Designing a nanobody against a DUF4333 domain protein

How can one binder suit a surface where nonpolar and charged groups lie side by side? The site on this DUF4333 domain-containing protein from Nocardiaceae combines a helix bearing both isoleucines and acidic residues with a strand that offers backbone hydrogen bonds. Covering a nonpolar group releases water favorably, whereas covering a charge is costly unless it finds a partner.

Target sequence: MRARPVTPSTALTGGIAEIACENAIEDQLKAPSTADFPDTNSKRISGGAFDVRGIVDSENAFGGTVRNYFGCTVAPAGYDKHRVTVNELTNN

Starting nanobody: QVQLVESGGGLVQPGGSLRLSCAASGFTLSDYAMYWVRQAPGKGPEWLSHMSRYNGRTKYTDSVKGRFTISRDNAKNTLYLQMNSLKPDDTAVYYCVAMTGGGLVELYWGQGTQVTVSS

A model of the two together, with the target as the first chain:
């Protein structure tokens, strides 16, 4: 990685947290290329972190559609780094 | 070496259009979540649009929906932002960003390209 020029604040925002969470959820799916995220939302919590929650629809191993509910905590972890913790991925 | 280079910025009148390009080298664009961020003078960064690495699924912030379109050309390893109906409030430096996967996410930024919308 080449040295970066000074860029906008690396402060974590709700929009970035939502993208990071959805990316992490896709990594856990059987068929991530089939994923659709009809409802993702975020709330700021302490420490500059976000609680991200939502719904993902994707195909299971048999081609059927499964709806899962997900939750992540996304937290600052240094310059241009964020820690994503998937707290929930369930098909209730 | 991972590198992102934005181009296509410039001066445009209100109502005009610009197409920004983000050429990636050292990695395959479709393997990463990609997005556009802008920063106007005196303001914090604002994410605009993103594209999923798995299926090219797109999302837009409300202020640009219907006016901006994110796309990519995998053969050229290039991400685009088509900007139509530009307004003075769109004046900013525009950055292309790649986001790694996993539990520790890293962001890789381009150098930025200036867009100025003025009479």
């Amino acid at each position: 990685m080449r040295a970066r020029p000074v860029t906008p604040s690396t402060a974590l925002t709700g929009g970035i947290a939502e993208i990071a969470c959805e990316n992490a959820i896709e990594d856990q799916l059987k068929a991530p290329s089939t994923a659709d995220f009809p409802d993702t939302n975020s709330k700021r919590i302490s420490g500059g972190a976000f609680d991200v929650r939502g719904i993902v629809d994707s195909e299971n191993a048999f081609g059927g559609t499964v709806r899962n509910y997900f939750g992540c905590t996304v937290a600052p972890a240094g310059y241009d780094k964020h820690r994503v913790t998937v707290n929930e991925l369930t098909n209730n | 070496q991972v590198q992102l280079v934005e181009s296509g910025g410039g001066l445009v009148q209100p109502g005009g259009s610009l197409r920004l390009s983000c050429a990636a080298s050292g990695f395959t664009l479709s393997d990463y979540a990609m997005y556009w961020v802008r920063q106007a003078p005196g303001k914090g960064p604002e994410w605009l649009s993103h594209m999923s690495r798995y299926n090219g699924r797109t999302k837009y912030t409300d202020s640009v929906k219907g006016r901006f379109t994110i796309s990519r050309d995998n053969a050229k390893n290039t991400l685009y932002l088509q900007m139509n109906s530009l307004k003075p409030d769109d004046t900013a430096v525009y950055y292309c960003v790649a986001m790694t996967g996993g539990g520790l996410v890293e962001l890789y930024w381009g150098q930025g390209t200036q867009v100025t919308v003025s009479s």

All structures and outcomes here are computed, and none is measured by experiment. Residues are numbered sequentially along each chain, without an antibody numbering scheme.

Of the nanobody's three binding loops, CDR1 initially meets target Ile16 and Ile19, CDR2 faces target Glu22, Glu26 and Asp27, and CDR3 reaches from the helix to the target backbone between Asp80 and Val84. Each round makes one substitution in the nanobody, starting from the running best.

Round 1. With glutamine in place of Glu106 in CDR3, the modelled interface improves. Glutamate only rests against target Lys81, while glutamine also hydrogen-bonds to it and to the backbone of target Asp80. A neutral amide, able to donate hydrogen bonds, probably suits this spot better than a carboxylate, although binder Val105 loses contact with target Val84. Gln106 is carried forward.

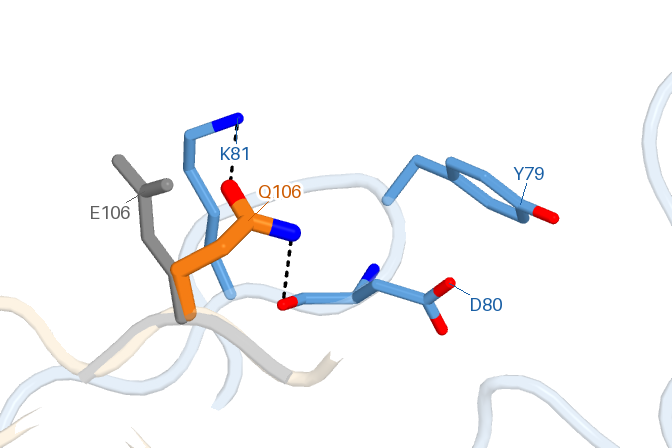
Glutamine (orange, new) in place of Glu106 (gray, old), with target Tyr79, Asp80 and Lys81 in blue. Only one of the repeated predictions is pictured each time, with dashes for its possible hydrogen bonds; a bond that most other predictions lack is treated as absent in the text.

Round 2. Glutamate in place of Arg53 in CDR2 ranks lower. The salt bridge to target Asp27 gives way to neighboring negative charges, which presumably repel. The backbone of binder Thr100 also loses its hydrogen bond to target Asn23. Arg53 stays.

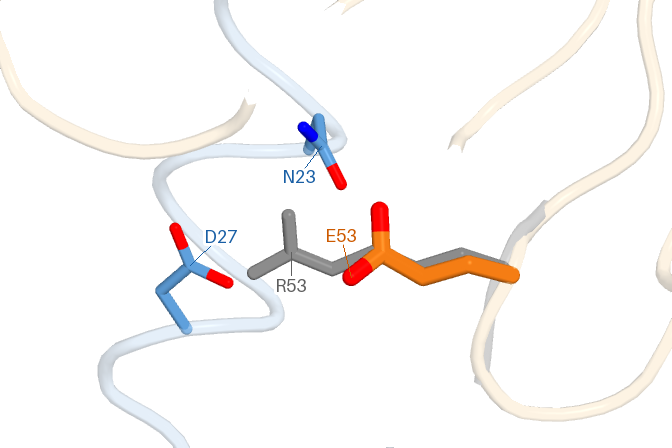
Glutamate in place of Arg53, with target Asn23 and Asp27.

Round 3. Glutamine in place of Leu107 in CDR3 leaves predicted binding unchanged. Both residues pair their backbone with that of target Asp80 and lie against target His82. Glutamine adds a hydrogen bond to His82, which may merely replace one to water. As in every tie, the running best is kept.

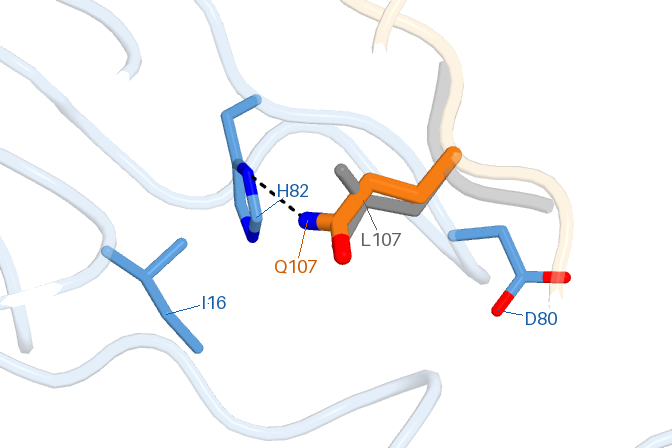
Glutamine in place of Leu107, with target Ile16, Asp80 and His82.

Round 4. Arginine in place of Ser52 in CDR2 ranks about level. A hydrogen bond to target Glu26 is replaced by salt bridges to target Glu22 and Glu26 and contact with target Phe37. Binder Arg57 already engages those same residues, so another arginine may be redundant. Other contacts shift too, with binder Tyr54 losing its hydrogen bond to target Asp27.

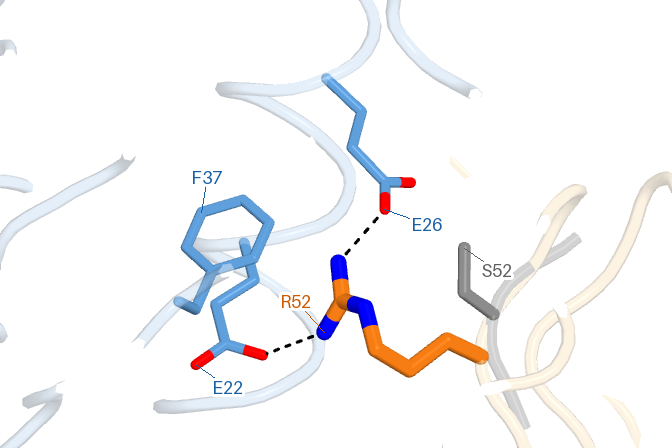
Arginine in place of Ser52, with target Glu22, Glu26 and Phe37.

Round 5. Valine in place of Asn55 in CDR2 is neither favored nor disfavored by the calculation. Asparagine hydrogen-bonds to the backbone of target loop residues Ser33 and Ala35, whereas valine only grazes Ser33. Either those bonds contribute little, or new contacts from binder Arg53 to target Asn23 and Glu26 compensate.

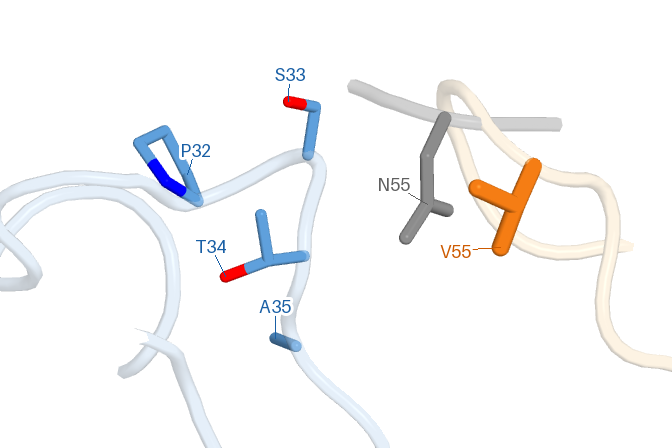
Valine in place of Asn55, with target Pro32, Ser33, Thr34 and Ala35.

Round 6. Lysine in place of Tyr35 in CDR1 gives a predicted loss. The ring covers target Ile16 and Ile19, but lysine scarcely reaches Ile16 and leaves Ile19. A charge is probably a poor exchange for packing on this nonpolar patch. Binder Gln106 also loses its hydrogen bond to target Lys81, and the substitution is dropped.

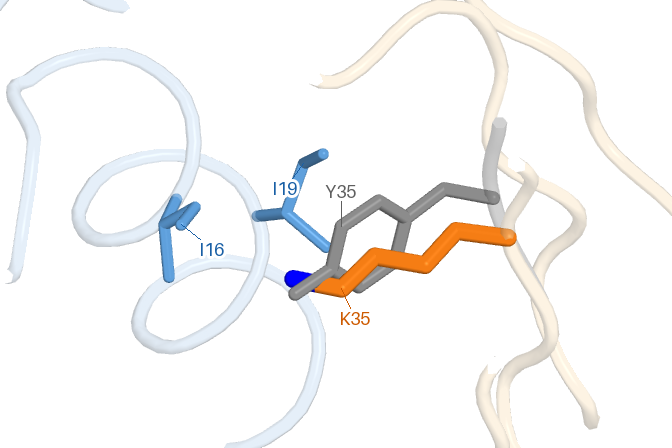
Lysine in place of Tyr35, with target Ile16 and Ile19.

Round 7. With isoleucine in place of Arg53, predicted binding is reduced. Isoleucine finds no lasting partner, so the salt bridge to target Asp27 disappears, as does the bond from binder Thr100 to target Asn23. No negative charge is introduced here, suggesting that losing arginine is costly even without repulsion.

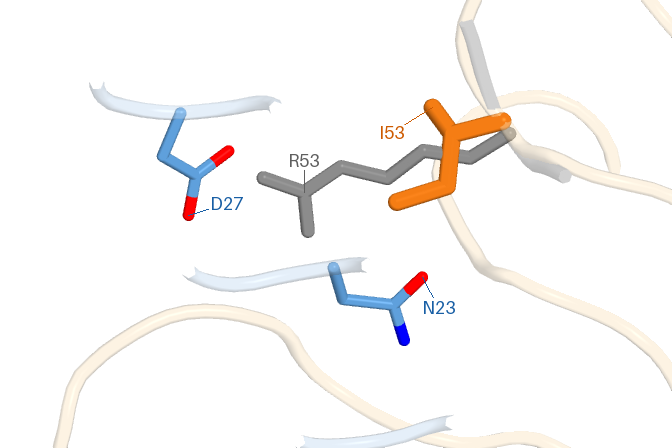
Isoleucine in place of Arg53, with target Asn23 and Asp27.

Round 8. Lysine in place of Tyr54 in CDR2 makes no appreciable predicted difference. Tyrosine lies against target Glu26 and Pro32 and hydrogen-bonds to target Asp27, while lysine merely brushes Pro32. A new salt bridge from binder Arg53 to Glu26 may offset the loss. The lysine itself forms none, despite the acids nearby.

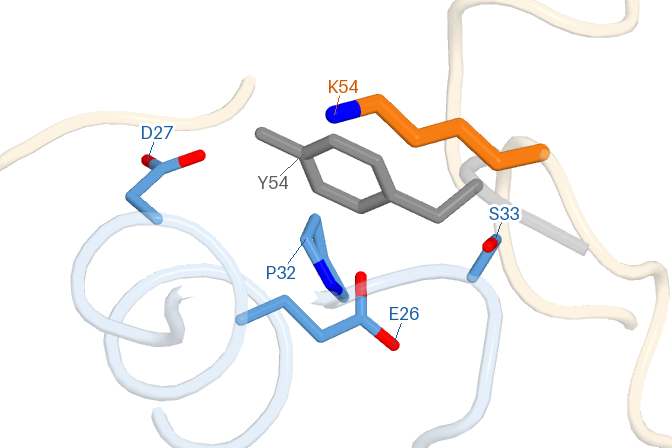
Lysine in place of Tyr54, with target Glu26, Asp27, Pro32 and Ser33.

Round 9. Arginine in place of Met99 in CDR3 is disfavored by the calculation. Methionine sits on target Ile19 and Ala20, whereas arginine lies against target Asn23. Lost nonpolar packing is a likely cause, though binder Tyr35 also leaves target Ile16, and binder Thr100 and Gln106 lose hydrogen bonds. Met99 stays.

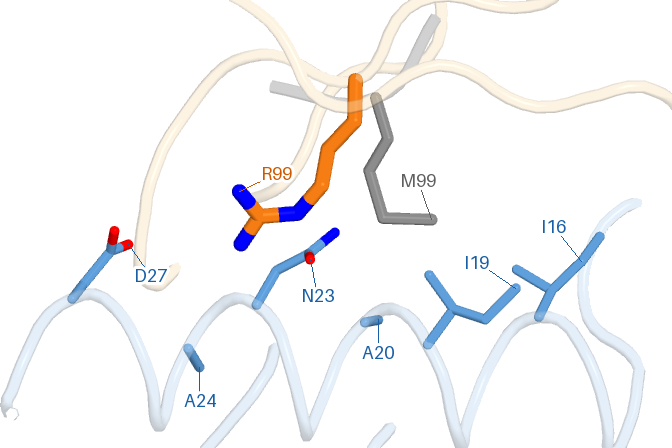
Arginine in place of Met99, with target helix residues including Ile19, Ala20 and Asn23.

Round 10. With histidine in place of Tyr35, the modelled interface holds steady. The smaller ring keeps contact with target Ile19 and gives up target Ile16. Set beside the lysine result, this suggests that Ile19 is the more important partner. Tyrosine remains in the running best.

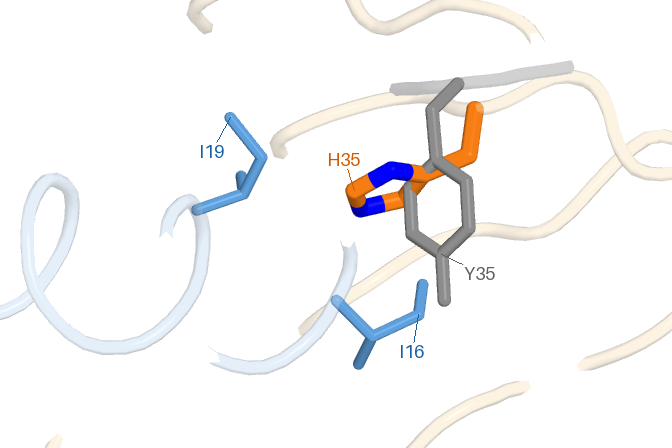
Histidine in place of Tyr35, with target Ile16 and Ile19.

Round 11. Serine in place of Arg53 ranks lower. Serine makes no persistent target contact, and both the salt bridge to target Asp27 and the bond from binder Thr100 to target Asn23 vanish again. Acidic, nonpolar and small polar replacements all fall short, pointing to a need for arginine's reach and charge.

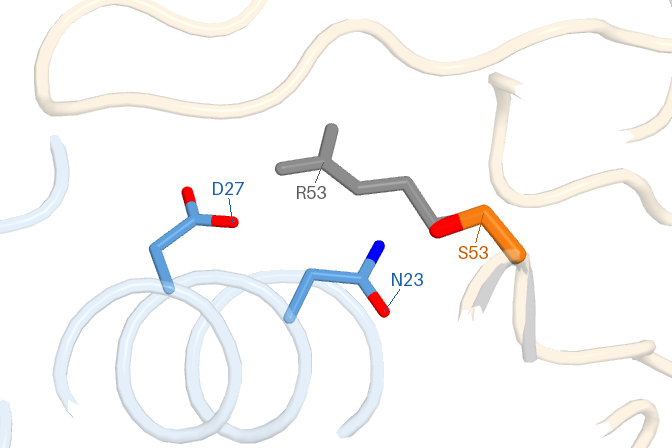
Serine in place of Arg53, with target Asn23 and Asp27.

Round 12. Phenylalanine in place of Val105 in CDR3 leaves predicted binding about the same. It preserves valine's backbone pairing and packing with target His82 and also reaches target Ala20, Val74 and Val84. The wider packing may be offset by hydrogen bonds lost from binder Asn55 and Thr100 to target Ala35 and Asn23, respectively.

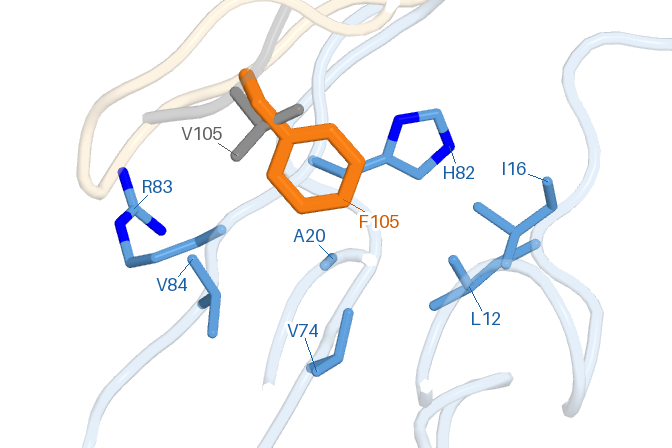
Phenylalanine in place of Val105, with target residues including Ala20, Val74, His82 and Val84.

Round 13. Proline in place of Thr100 in CDR3 brings a predicted gain. The backbone hydrogen bond to target Asn23 persists, and binder Arg53 now lies against Asn23 and bonds to its backbone. Binder Ser52 and Gln106 lose hydrogen bonds to target Glu26 and Lys81, respectively. Proline adds no contact of its own, but its ring may hold the loop in a suitable shape. Pro100 joins Gln106 in the running best.

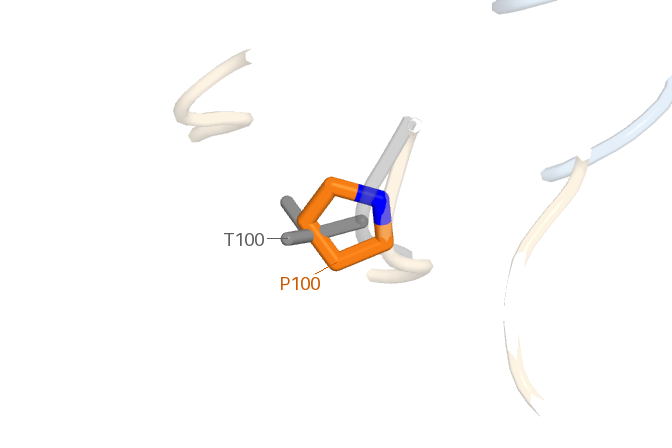
Proline in place of Thr100, with no target residue near enough to be drawn.

Round 14. Phenylalanine in place of Val105, now alongside Pro100, ranks level with the running best. The ring adds target Ala20 and Val84 to the existing His82 contact, but binder Gln106 lets go of target Asp80 and Lys81, and binder Gly102 loses its backbone bond to target Asp27. Extra bulk again seems to trade some contacts for others, and Val105 stays.

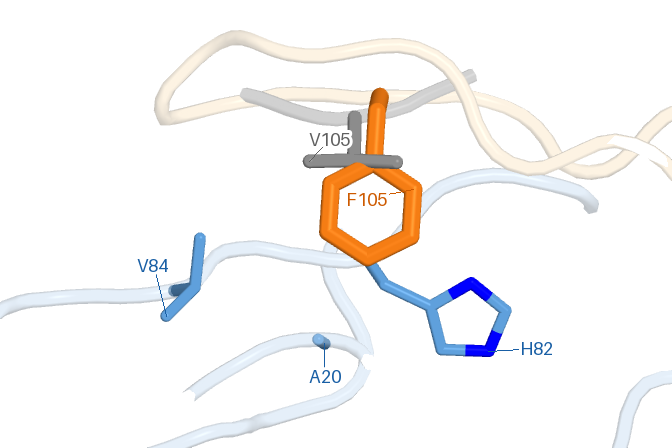
Phenylalanine in place of Val105, with target Ala20, His82 and Val84.

Round 15. With glycine in place of Ser52, predicted binding is unchanged. Serine by now only skims target Glu26, and glycine has no regular partner. Since neither enlarging nor removing this side chain shifts the ranking, it appears to contribute little.

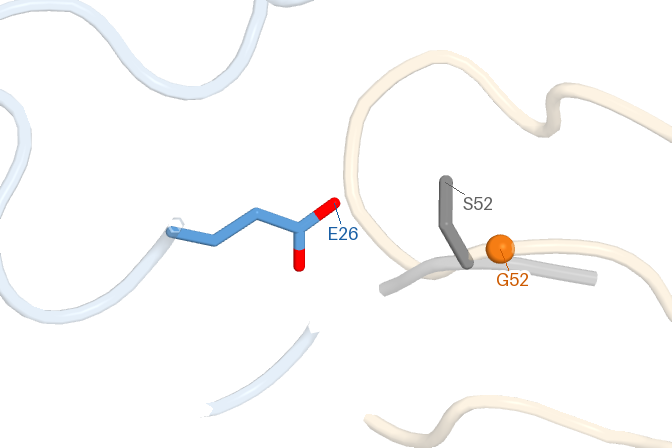
Glycine in place of Ser52, with target Glu26.

Round 16. Leucine in place of Tyr35 is favored by the calculation. Leucine keeps contact with target Ile19 but not Ile16, and binder Arg53 loses its packing against target Asn23. The contacts alone do not explain the gain, since histidine also meets Ile19 and only ties. Possibly a wholly nonpolar side chain suits the patch better than a ring with polar atoms or a charged lysine. Leu35 is carried forward.

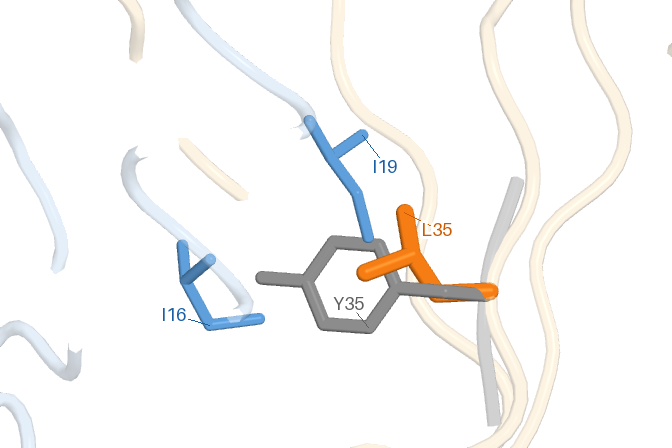
Leucine in place of Tyr35, with target Ile16 and Ile19.

Round 17. With leucine in place of Gly101 in CDR3, the modelled interface deteriorates. Glycine lightly touches target Asn23 and Asp27. Leucine presses against Asp27, while binder Arg53 and Pro100 lose their hydrogen bonds to Asn23. The added bulk probably disrupts this polar network, and new contacts elsewhere with target Met1 and Ile16 do not make up the loss. Gly101 stays.

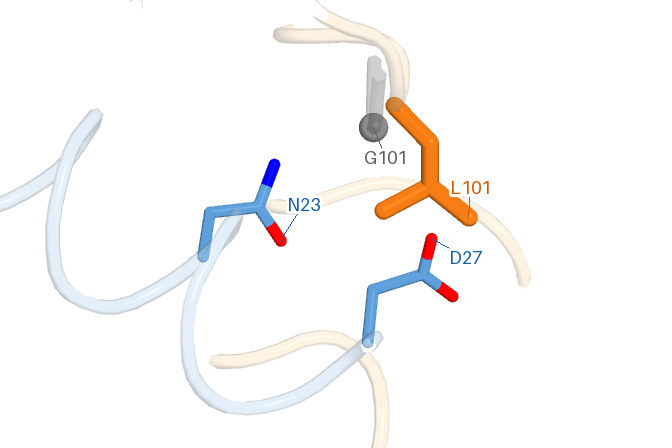
Leucine in place of Gly101, with target Asn23 and Asp27.

The overall best design has leucine in place of Tyr35, proline in place of Thr100 and glutamine in place of Glu106. It ranks far higher than the starting nanobody, and its interface is predicted with confidence.

Final nanobody: QVQLVESGGGLVQPGGSLRLSCAASGFTLSDYAMLWVRQAPGKGPEWLSHMSRYNGRTKYTDSVKGRFTISRDNAKNTLYLQMNSLKPDDTAVYYCVAMPGGGLVQLYWGQGTQVTVSS

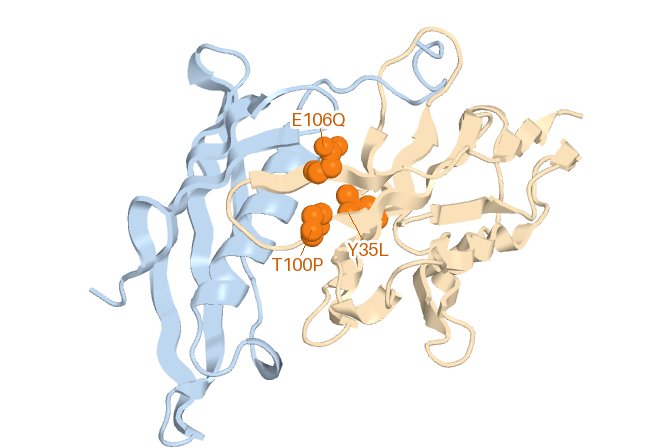
The final complex, with the target pale blue, the binder pale orange and the side chains of binder Leu35, Pro100 and Gln106 as orange spheres.

The predictions favor a binder that matches each part of the site. Over target Ile19 and Ala20, they favor nonpolar side chains, namely binder Leu35 and Met99, with binder Trp47 and His50 alongside. At target Asn23 and Asp27, they favor the long, positive binder Arg53, a proline at binder position 100 and a compact glycine at 101. Along the target strand, binder Gly103, Val105 and Leu107 supply backbone pairing, and a neutral amide is preferred to an acid at binder position 106. Binder Arg57 and Lys59 meet the target's glutamates and framework residues cover target Pro8, but those positions are untested.

The changes to avoid, by these predictions, are a positive charge at binder position 35 or 99, removal of Arg53, and bulk at 101. The substitutions tried at binder positions 52, 54, 55, 105 and 107 are tolerated but bring no predicted gain, even where they add contacts.